# A nanobody against the N-terminal domain of RimO

The target was the MTTase N-terminal domain of ribosomal protein uS12 methylthiotransferase RimO, from Akkermansia muciniphila: LTVGLISLGCPKNLVDSEIMIGHLQKAGMTMTPEPELADVMVVNTCAFIDQAKQEAIDAILDIVRARENGAYPENQKLIVAGCLSQRFRKELPALLPEVDAFIGPDQITKLPEIITQVMD

The starting binder was a nanobody of 118 residues: QWQLVESGGGLVQAGGSLRLSCTASGFTVSSYDNGWYRQTAGNEREWVAFIYKGGITLYADSVKGRFTISRDNAKNTVYLQMNSLKPEDTAVYYCATISKHHRRRISWGQGTPVTVSS

This is the structural model for those sequences.
Amino acid sequence: LTVGLISLGCPKNLVDSEIMIGHLQKAGMTMTPEPELADVMVVNTCAFIDQAKQEAIDAILDIVRARENGAYPENQKLIVAGCLSQRFRKELPALLPEVDAFIGPDQITKLPEIITQVMD
Amino acid sequence: QWQLVESGGGLVQAGGSLRLSCTASGFTVSSYDNGWYRQTAGNEREWVAFIYKGGITLYADSVKGRFTISRDNAKNTVYLQMNSLKPEDTAVYYCATISKHHRRRISWGQGTPVTVSS
Repeated sequence: LTVGLISLGCPKNLVDSEIMIGHLQKAGMTMTPEPELADVMVVNTCAFIDQAKQEAIDAILDIVRARENGAYPENQKLIVAGCLSQRFRKELPALLPEVDAFIGPDQITKLPEIITQVMD
Repeated sequence: QWQLVESGGGLVQAGGSLRLSCTASGFTVSSYDNGWYRQTAGNEREWVAFIYKGGITLYADSVKGRFTISRDNAKNTVYLQMNSLKPEDTAVYYCATISKHHRRRISWGQGTPVTVSS
């Protein structure tokens, strides 16, 4: 299973990205910077200011558009992590139905299990 | 105008080492994700080493433990230290800067050839 990571984090979110990579590799998953190679994409977001929120939403939508254009593997899954997920937990599923899971910072150590559930 | 200039390629015997350099102009390398890719004749470019803006590194399995990506922000330069080189590492090596995560816009250097002889 190959997992791509896009890190939009502020310095605080960089630690979370390292933790996620460590847990995914320990679970036997392969990390890639290339979205075209990934079975699952994880976008680690920051939402401290409105510009970071908009950047995160734009990045997610561009992944969705690339998937619709056939640029990424069929059945690729999309997970959104980080501050955007936590702060806007109630609104985001309706606004971004193409996202297969939203996870908060408290769930990053469980990411391998969440990926397994999403892949089912 | 963004430019990336690679240097340090050449001919080396198997088991040897090379350090590739990629000097950027028009932007600051530490503000973006950076990578080293390689390409053999008739094949697509493949990533070999990647460094996120924040400093996290990833390596392709074929080079893990042998190659190291790093940055020197004072020189605005990204490096690829290649150790224990194998004939299979023969390729043209390109440095890349990823300017936008959500819509990947890759700026490429011109490439630097590396030949590893047996």

Residues are numbered sequentially along each chain, not by an antibody scheme. All structures and binding changes described here were computed, not observed in an experiment.

The site on the target took in a strand (L5 to S7), a loop (M31 to E34) and two helices, one bearing I21 and the other D62. The starting binder met the loop with framework residues Y37 and W47. Its CDR2 lay across the strand, the loop and the I21 helix, while its CDR3 reached target I6, L8, E34, P35 and D62. Each mutant was made from, and compared with, the best design so far, called the template.

## The target's strand and loop

Variant R104A had far lower predicted target affinity than the template. In CDR3, R104 had formed a salt bridge with target E34 and rested against P35. Alanine has neither the charge nor the reach for this, a likely cause of the loss, although the mutant could not be placed reliably on the target.

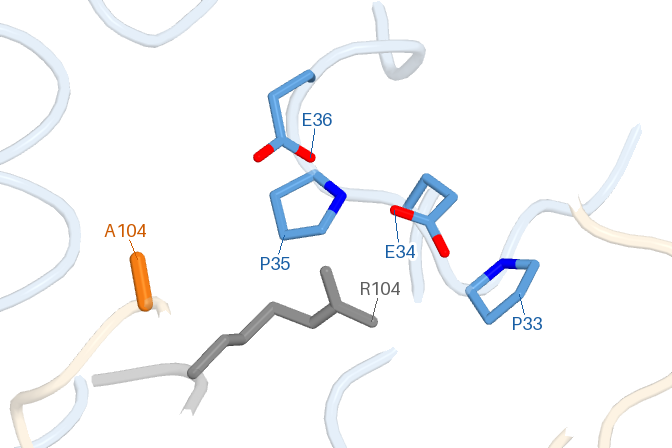
R104A laid onto the template's pose near target P33 to E36, with the old side chain gray, the new one orange and target residues blue. Dashes in these pictures mark polar contacts in a single prediction; the text goes by what most predictions agree on, which may be fewer bonds.

Predicted binding by the Y52D variant trailed far behind that of the template. The CDR2 tyrosine had lain against target L5 and hydrogen-bonded to its backbone. The mutant's position was uncertain, but aspartate was probably too short to do the same, and its charge would be costly to bury beside a leucine.

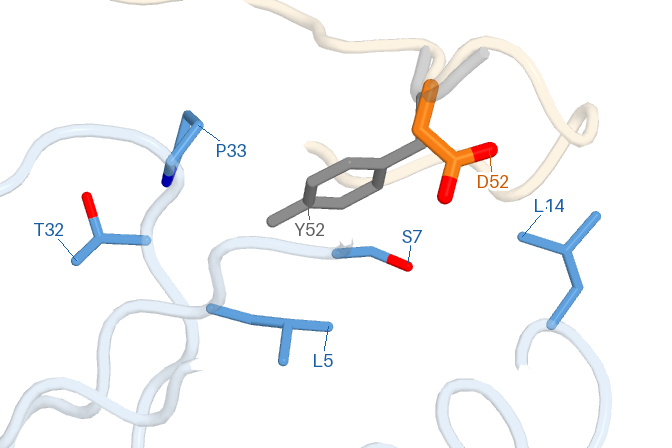
Y52D laid onto the template's pose, with target L5, S7, L14, T32 and P33.

What L58D produced in the model was much weaker binding. L58, also in CDR2, had sat among target I21, M31 and P33. No dependable structure emerged for the mutant, but these nonpolar neighbors would presumably offer a carboxylate nothing in exchange for the water it gave up.

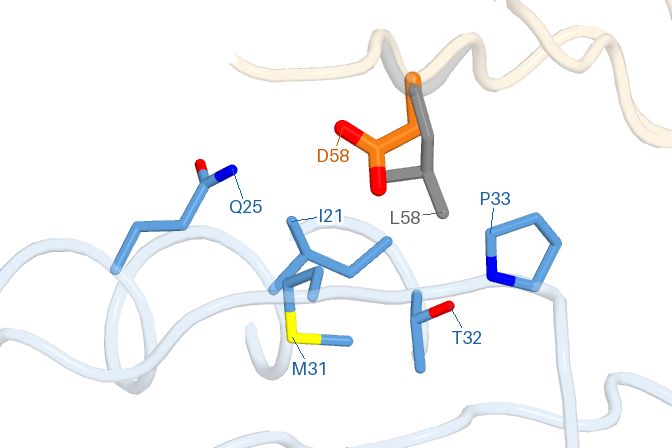
L58D laid onto the template's pose, with target I21, Q25 and M31 to P33.

Computed binding strength for the Y52L variant seemed far lower than for the template, which therefore remained the starting design. Leucine is hydrophobic but lacks the ring and hydroxyl of the tyrosine that had met target L5. The complex was again poorly defined. Taken with Y52D, this suggested that position 52 needed more than an uncharged, greasy side chain.

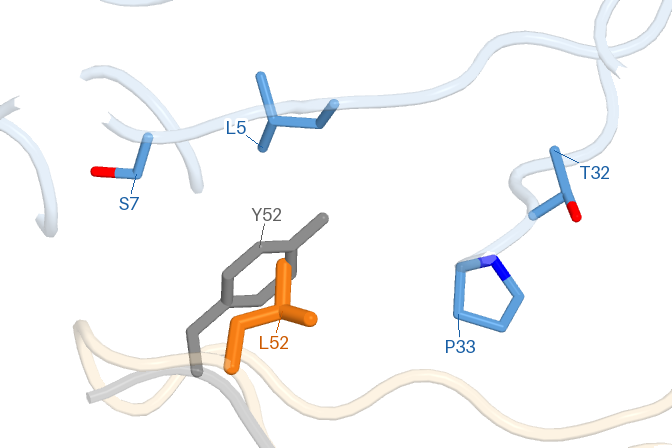
Y52L beside target L5, S7, T32 and P33.

## Position 102 and the CDR2 face

Variant H102V had higher predicted affinity than the template and replaced it. In CDR3, the histidine had leaned on target D62, whereas valine met D58, one helical turn away. The backbone of binder R103 gained a hydrogen bond to target D62, binder I56 reached target I21, and binder L58 exchanged target P33 for T32. Valine has no special attraction to aspartate, so the benefit may have come from these surrounding adjustments.

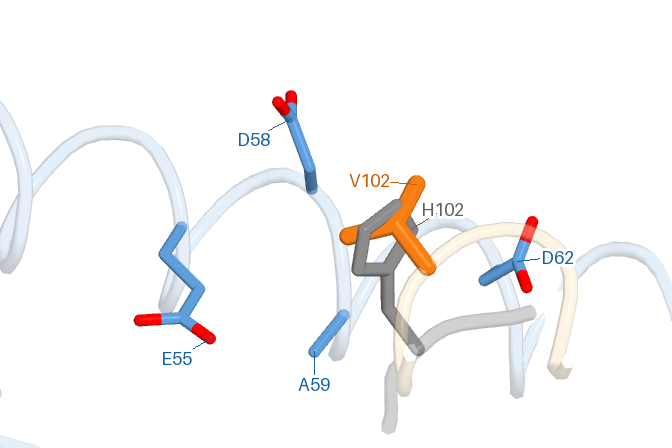
H102V beside target E55, D58, A59 and D62.

Modelled binding by the L58Y variant fell far short of that of the new template. Leucine had fitted against target M31 and T32, and with tyrosine the model found no convincing arrangement. The large, rigid ring may have been too much for a space that suited leucine.

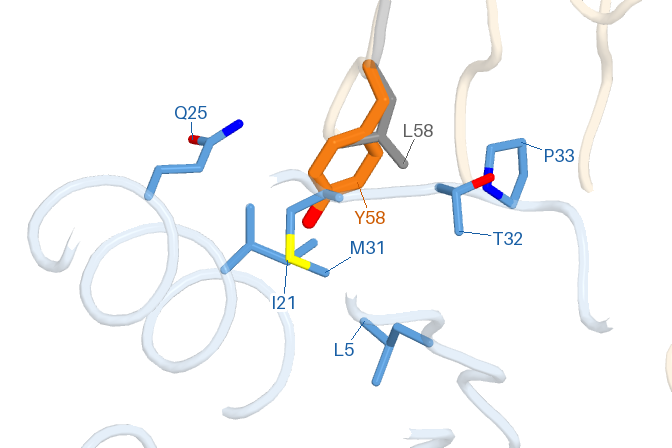
L58Y laid onto the template's pose, with target L5, I21, Q25 and M31 to P33.

The I56M change left predicted binding essentially unaltered. Methionine lay against target E18 and I21, just as isoleucine had at this CDR2 position. The helix surface apparently accepted a branched or an unbranched nonpolar chain, and the template kept I56.

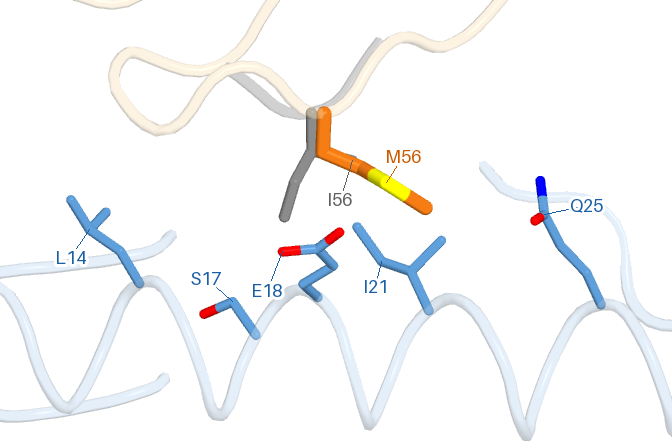
I56M beside target L14, S17, E18, I21 and Q25.

For the double mutant F50N and L58F, computed binding strength was far below the template's. In CDR2, F50 had covered target P33, and L58 had touched target M31 and T32. Asparagine gave up a favorable pairing of aromatic ring and proline, while phenylalanine added bulk at 58. Either could have been responsible, and the mutant's structure was too uncertain to say more.

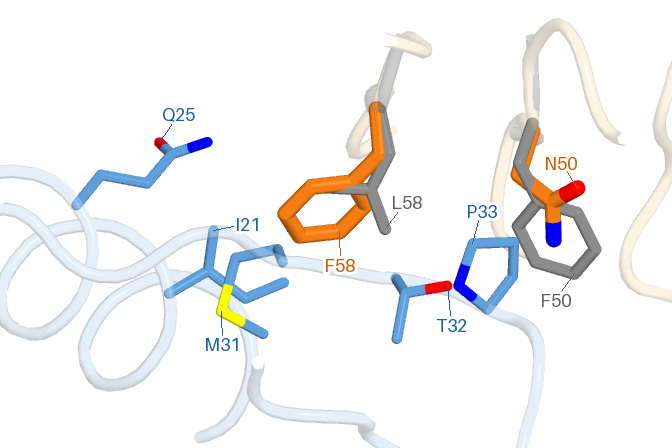
F50N and L58F laid onto the template's pose, with target I21, Q25 and M31 to P33.

Variant V102K had predicted affinity similar to the template's and was not kept. Valine had rested on target D58, but lysine only grazed target D62 and R65, forming no salt bridge despite the nearby acids. Elsewhere, gains such as binder Y52 against target S7 may have offset losses such as binder H101 against target I6 and L8.

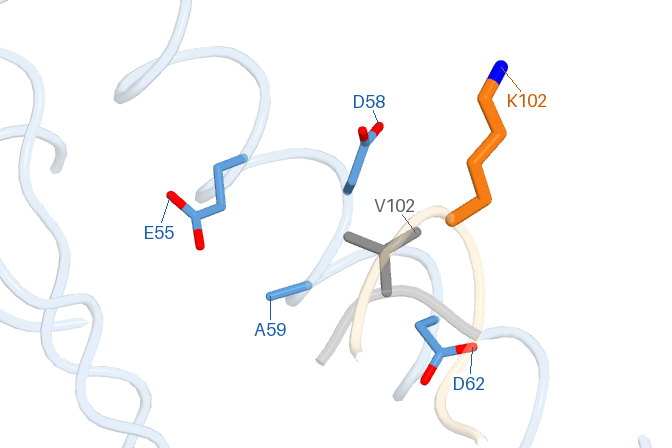
V102K beside target E55, D58, A59 and D62.

## Along CDR3 and the end of CDR2

Predicted binding by the K100Y variant surpassed that of the template, and the change was carried forward with H102V. The CDR3 lysine had made no lasting contact, whereas tyrosine settled onto target I6 and L8, taking over from binder H101. A broad aromatic ring plausibly covered these aliphatic side chains better than the histidine had. Meanwhile, binder L58 regained target P33, and V102 drew away from target D58.

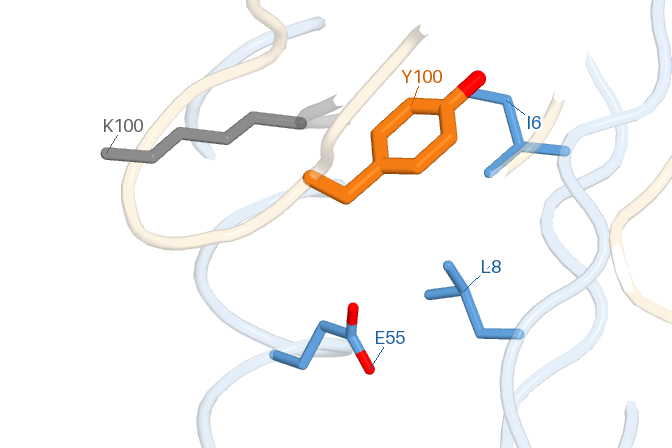
K100Y beside target I6, L8 and E55.

What I56P produced was much the same predicted binding, so isoleucine stayed. Proline kept the contacts with target E18 and I21, though not S17. Binder Y52, K53 and R104 gained contacts with target I21, L14 and the P33 backbone respectively, while framework Y37 lost target E34 and W47 stopped resting on target T32. These shifts seem to have roughly cancelled.

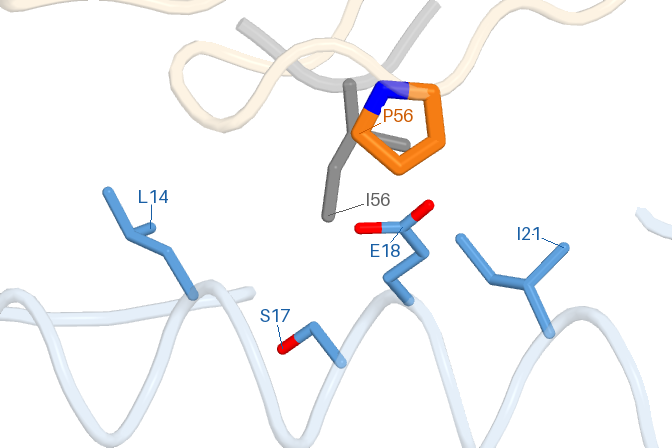
I56P beside target L14, S17, E18 and I21.

Binding strength for the L58N variant was predicted to be far lower than for the template. Leucine had nestled against target M31, T32 and P33, and the mutant had no well-defined place on the target. Asparagine is neutral and close to leucine in size, so charge and bulk alone could not explain the losses at 58. The position appeared to need both nonpolar character and a suitable shape.

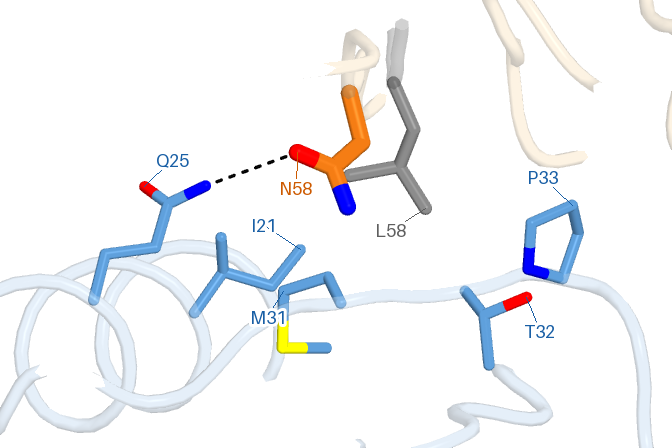
L58N beside target I21, Q25 and M31 to P33.

The variant combining V102G and R105K had predicted affinity close to the template's, and neither change was retained. By now valine only brushed target D58, and glycine was similarly marginal beside target D58 and D62. Neither arginine nor lysine at CDR3 position 105 engaged the target steadily. Binder R103 gained packing against target D62, but there had apparently been little at either changed position to lose.

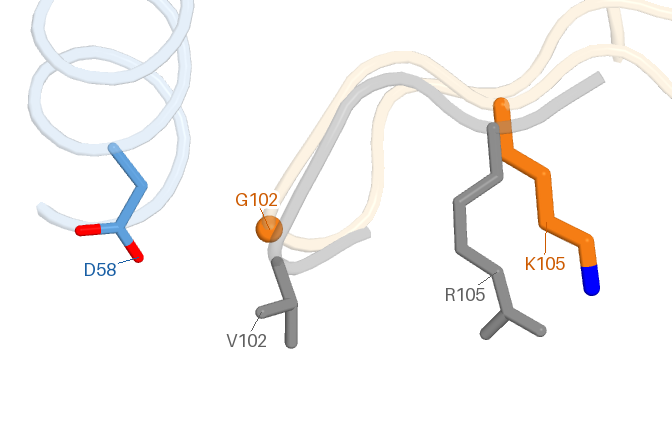
V102G and R105K, with target D58.

## The binder loops facing the two helices

Predicted binding by the variant with G54M and V102H far surpassed that of the template, and it became the template in turn. In CDR2, glycine had scarcely reached target L14, while methionine lay across L14 and I21, two hydrophobic residues on one helix face. The restored H102 met target Q54, E55 and D58, hydrogen-bonded to D58, and formed a backbone-to-backbone hydrogen bond with target A59.

Binder Y52 also gained target I21, and K53 engaged target L14 and the S7 backbone, although Y37 lost target E34 and W47 lost its packing on target T32. Histidine at 102 had earlier ranked below valine, but in a different setting and with different contacts. Because the two changes came together, neither could be given the credit alone.

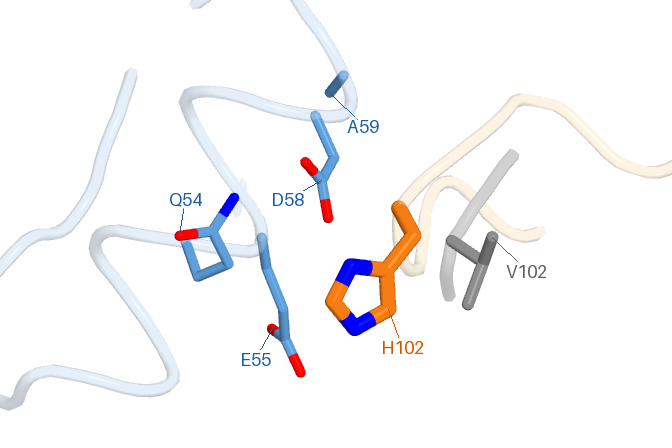
V102H beside target Q54, E55, D58 and A59.

What H101N produced was essentially unaltered binding in the model, and histidine was retained. H101, in CDR3, had hydrogen-bonded to target E55, whereas asparagine simply lay against it. That bond was probably worth little, as is common where water can compete for both partners.

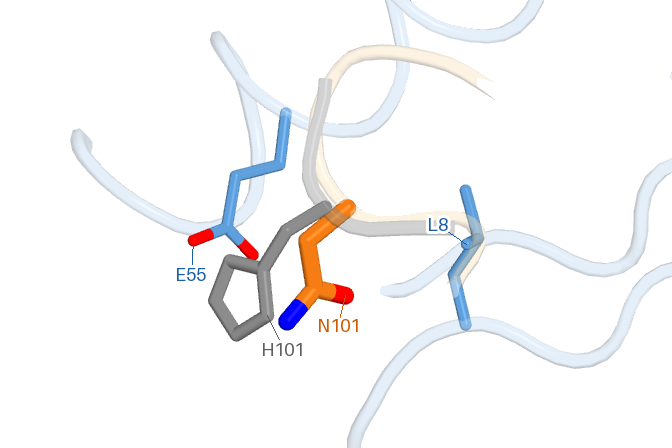
H101N beside target L8 and E55.

With H101R and R104Y together, computed binding strength seemed lower than for the template. R101 touched target E55 without the histidine's hydrogen bond. Y104 kept the contact with target P35 and the bond from its own backbone to target D62, but lacked the bond that R104 now made to the target P33 backbone. Binder H102 also lost its backbone bond to target A59. Since H101N had shed the E55 bond harmlessly, the other losses were likelier causes, though the two changes could not be separated.

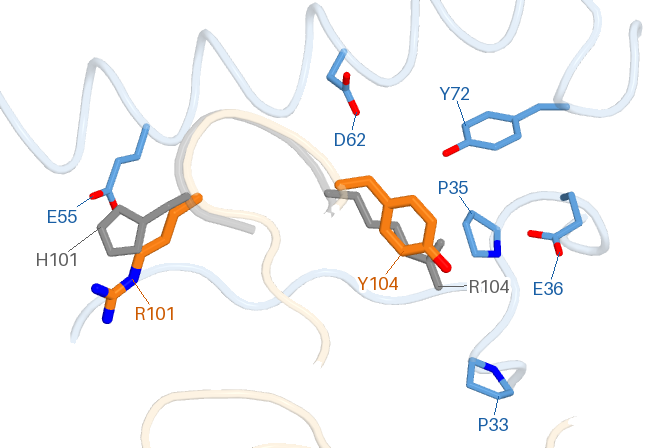
H101R and R104Y, with target P33, P35, E36, E55, D62 and Y72.

## CDR2 between target L14 and P33

Variant M54N had lower predicted affinity than the template. Asparagine still touched target L14 and formed hydrogen bonds to S7 and N13, but it did not reach target I21. Binder Y52 and K53 lost their recently acquired contacts, while Y37 and W47 recovered theirs. The new hydrogen bonds apparently did not make up for a nonpolar chain spanning target L14 and I21.

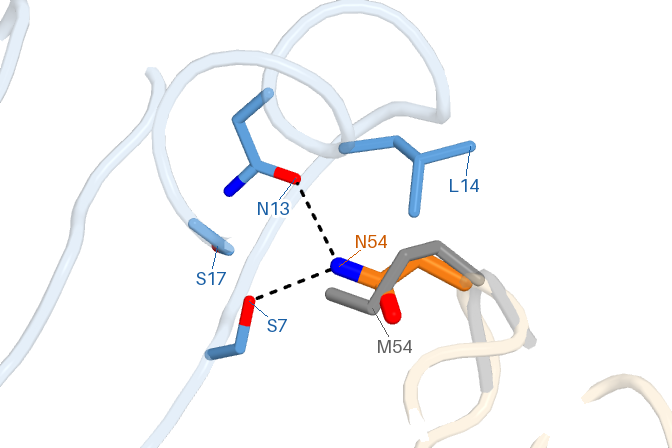
M54N with the old binder laid onto the new pose, beside target S7, N13, L14 and S17.

Modelled binding by the F50V variant trailed that of the template. Valine still touched target P33, as phenylalanine had, but the binder shifted. Framework Y37 and W47 gained hydrogen bonds to target E34 and T32, while Y52 left target I21 and K53 left target S7 and L14. The larger ring may have helped seat CDR2 as well as covering the proline.

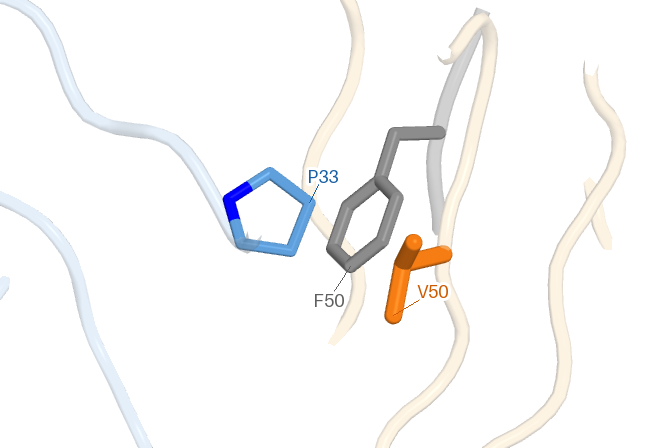
F50V beside target P33.

The K53L change made little difference to predicted binding and was not adopted. Lysine had lain against target L14 and hydrogen-bonded to the S7 backbone. Leucine kept only the L14 contact, and binder H101 gained packing on target E55. Neither the charge nor the hydrogen bond at 53 appeared essential.

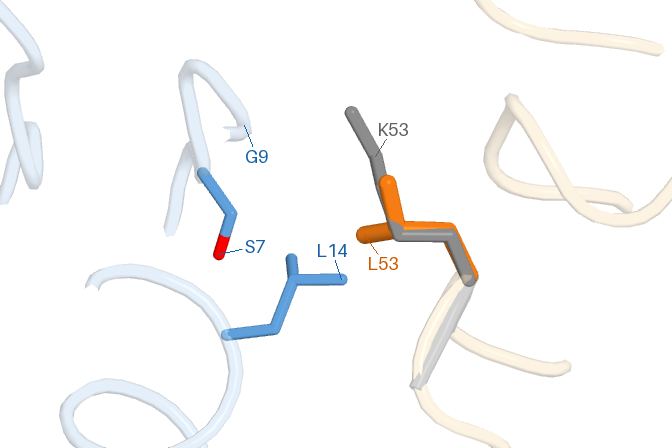
K53L beside target S7, G9 and L14.

## The whole interface

The best design overall was the template reached with G54M and V102H: QWQLVESGGGLVQAGGSLRLSCTASGFTVSSYDNGWYRQTAGNEREWVAFIYKMGITLYADSVKGRFTISRDNAKNTVYLQMNSLKPEDTAVYYCATISYHHRRRISWGQGTPVTVSS

Because position 102 had returned to histidine, it differed from the start only by G54M and K100Y. Its predicted binding was far better than that of the start, and its interface was modelled with confidence.

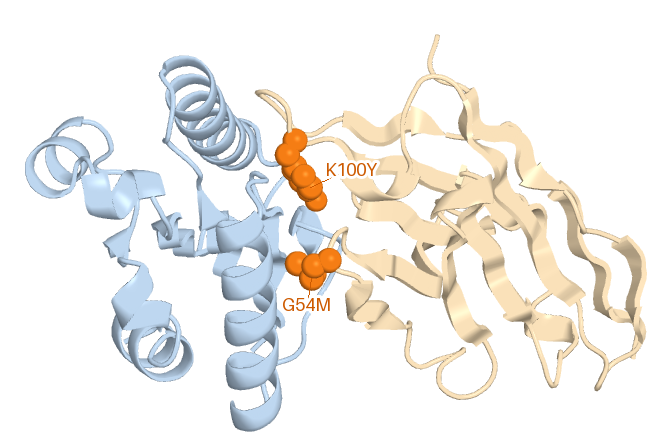
The final complex, with the target pale blue, the binder pale orange and the side chains that differ from the start as orange spheres.

The predictions favored a largely nonpolar CDR2 with particular shapes: an aromatic ring at 50 on target P33, tyrosine at 52 on target L5 and I21, methionine at 54 across target L14 and I21, and leucine at 58 against target M31 and T32. In CDR3 they favored tyrosine at 100 over target I6 and arginine at 104 beside target P33 to P35. Histidine at 102 made hydrogen bonds to the acidic helix in the best design, though its worth seemed to depend on its surroundings. Binder positions 53, 56, 101 and 105 each tolerated at least one substitution.

The predictions disfavored polar or aromatic residues at 58, aspartate or leucine at 52, a smaller side chain at 50, and alanine at 104. They also went against asparagine at 54, where covering the target's hydrophobic surface appeared to count for more than adding hydrogen bonds.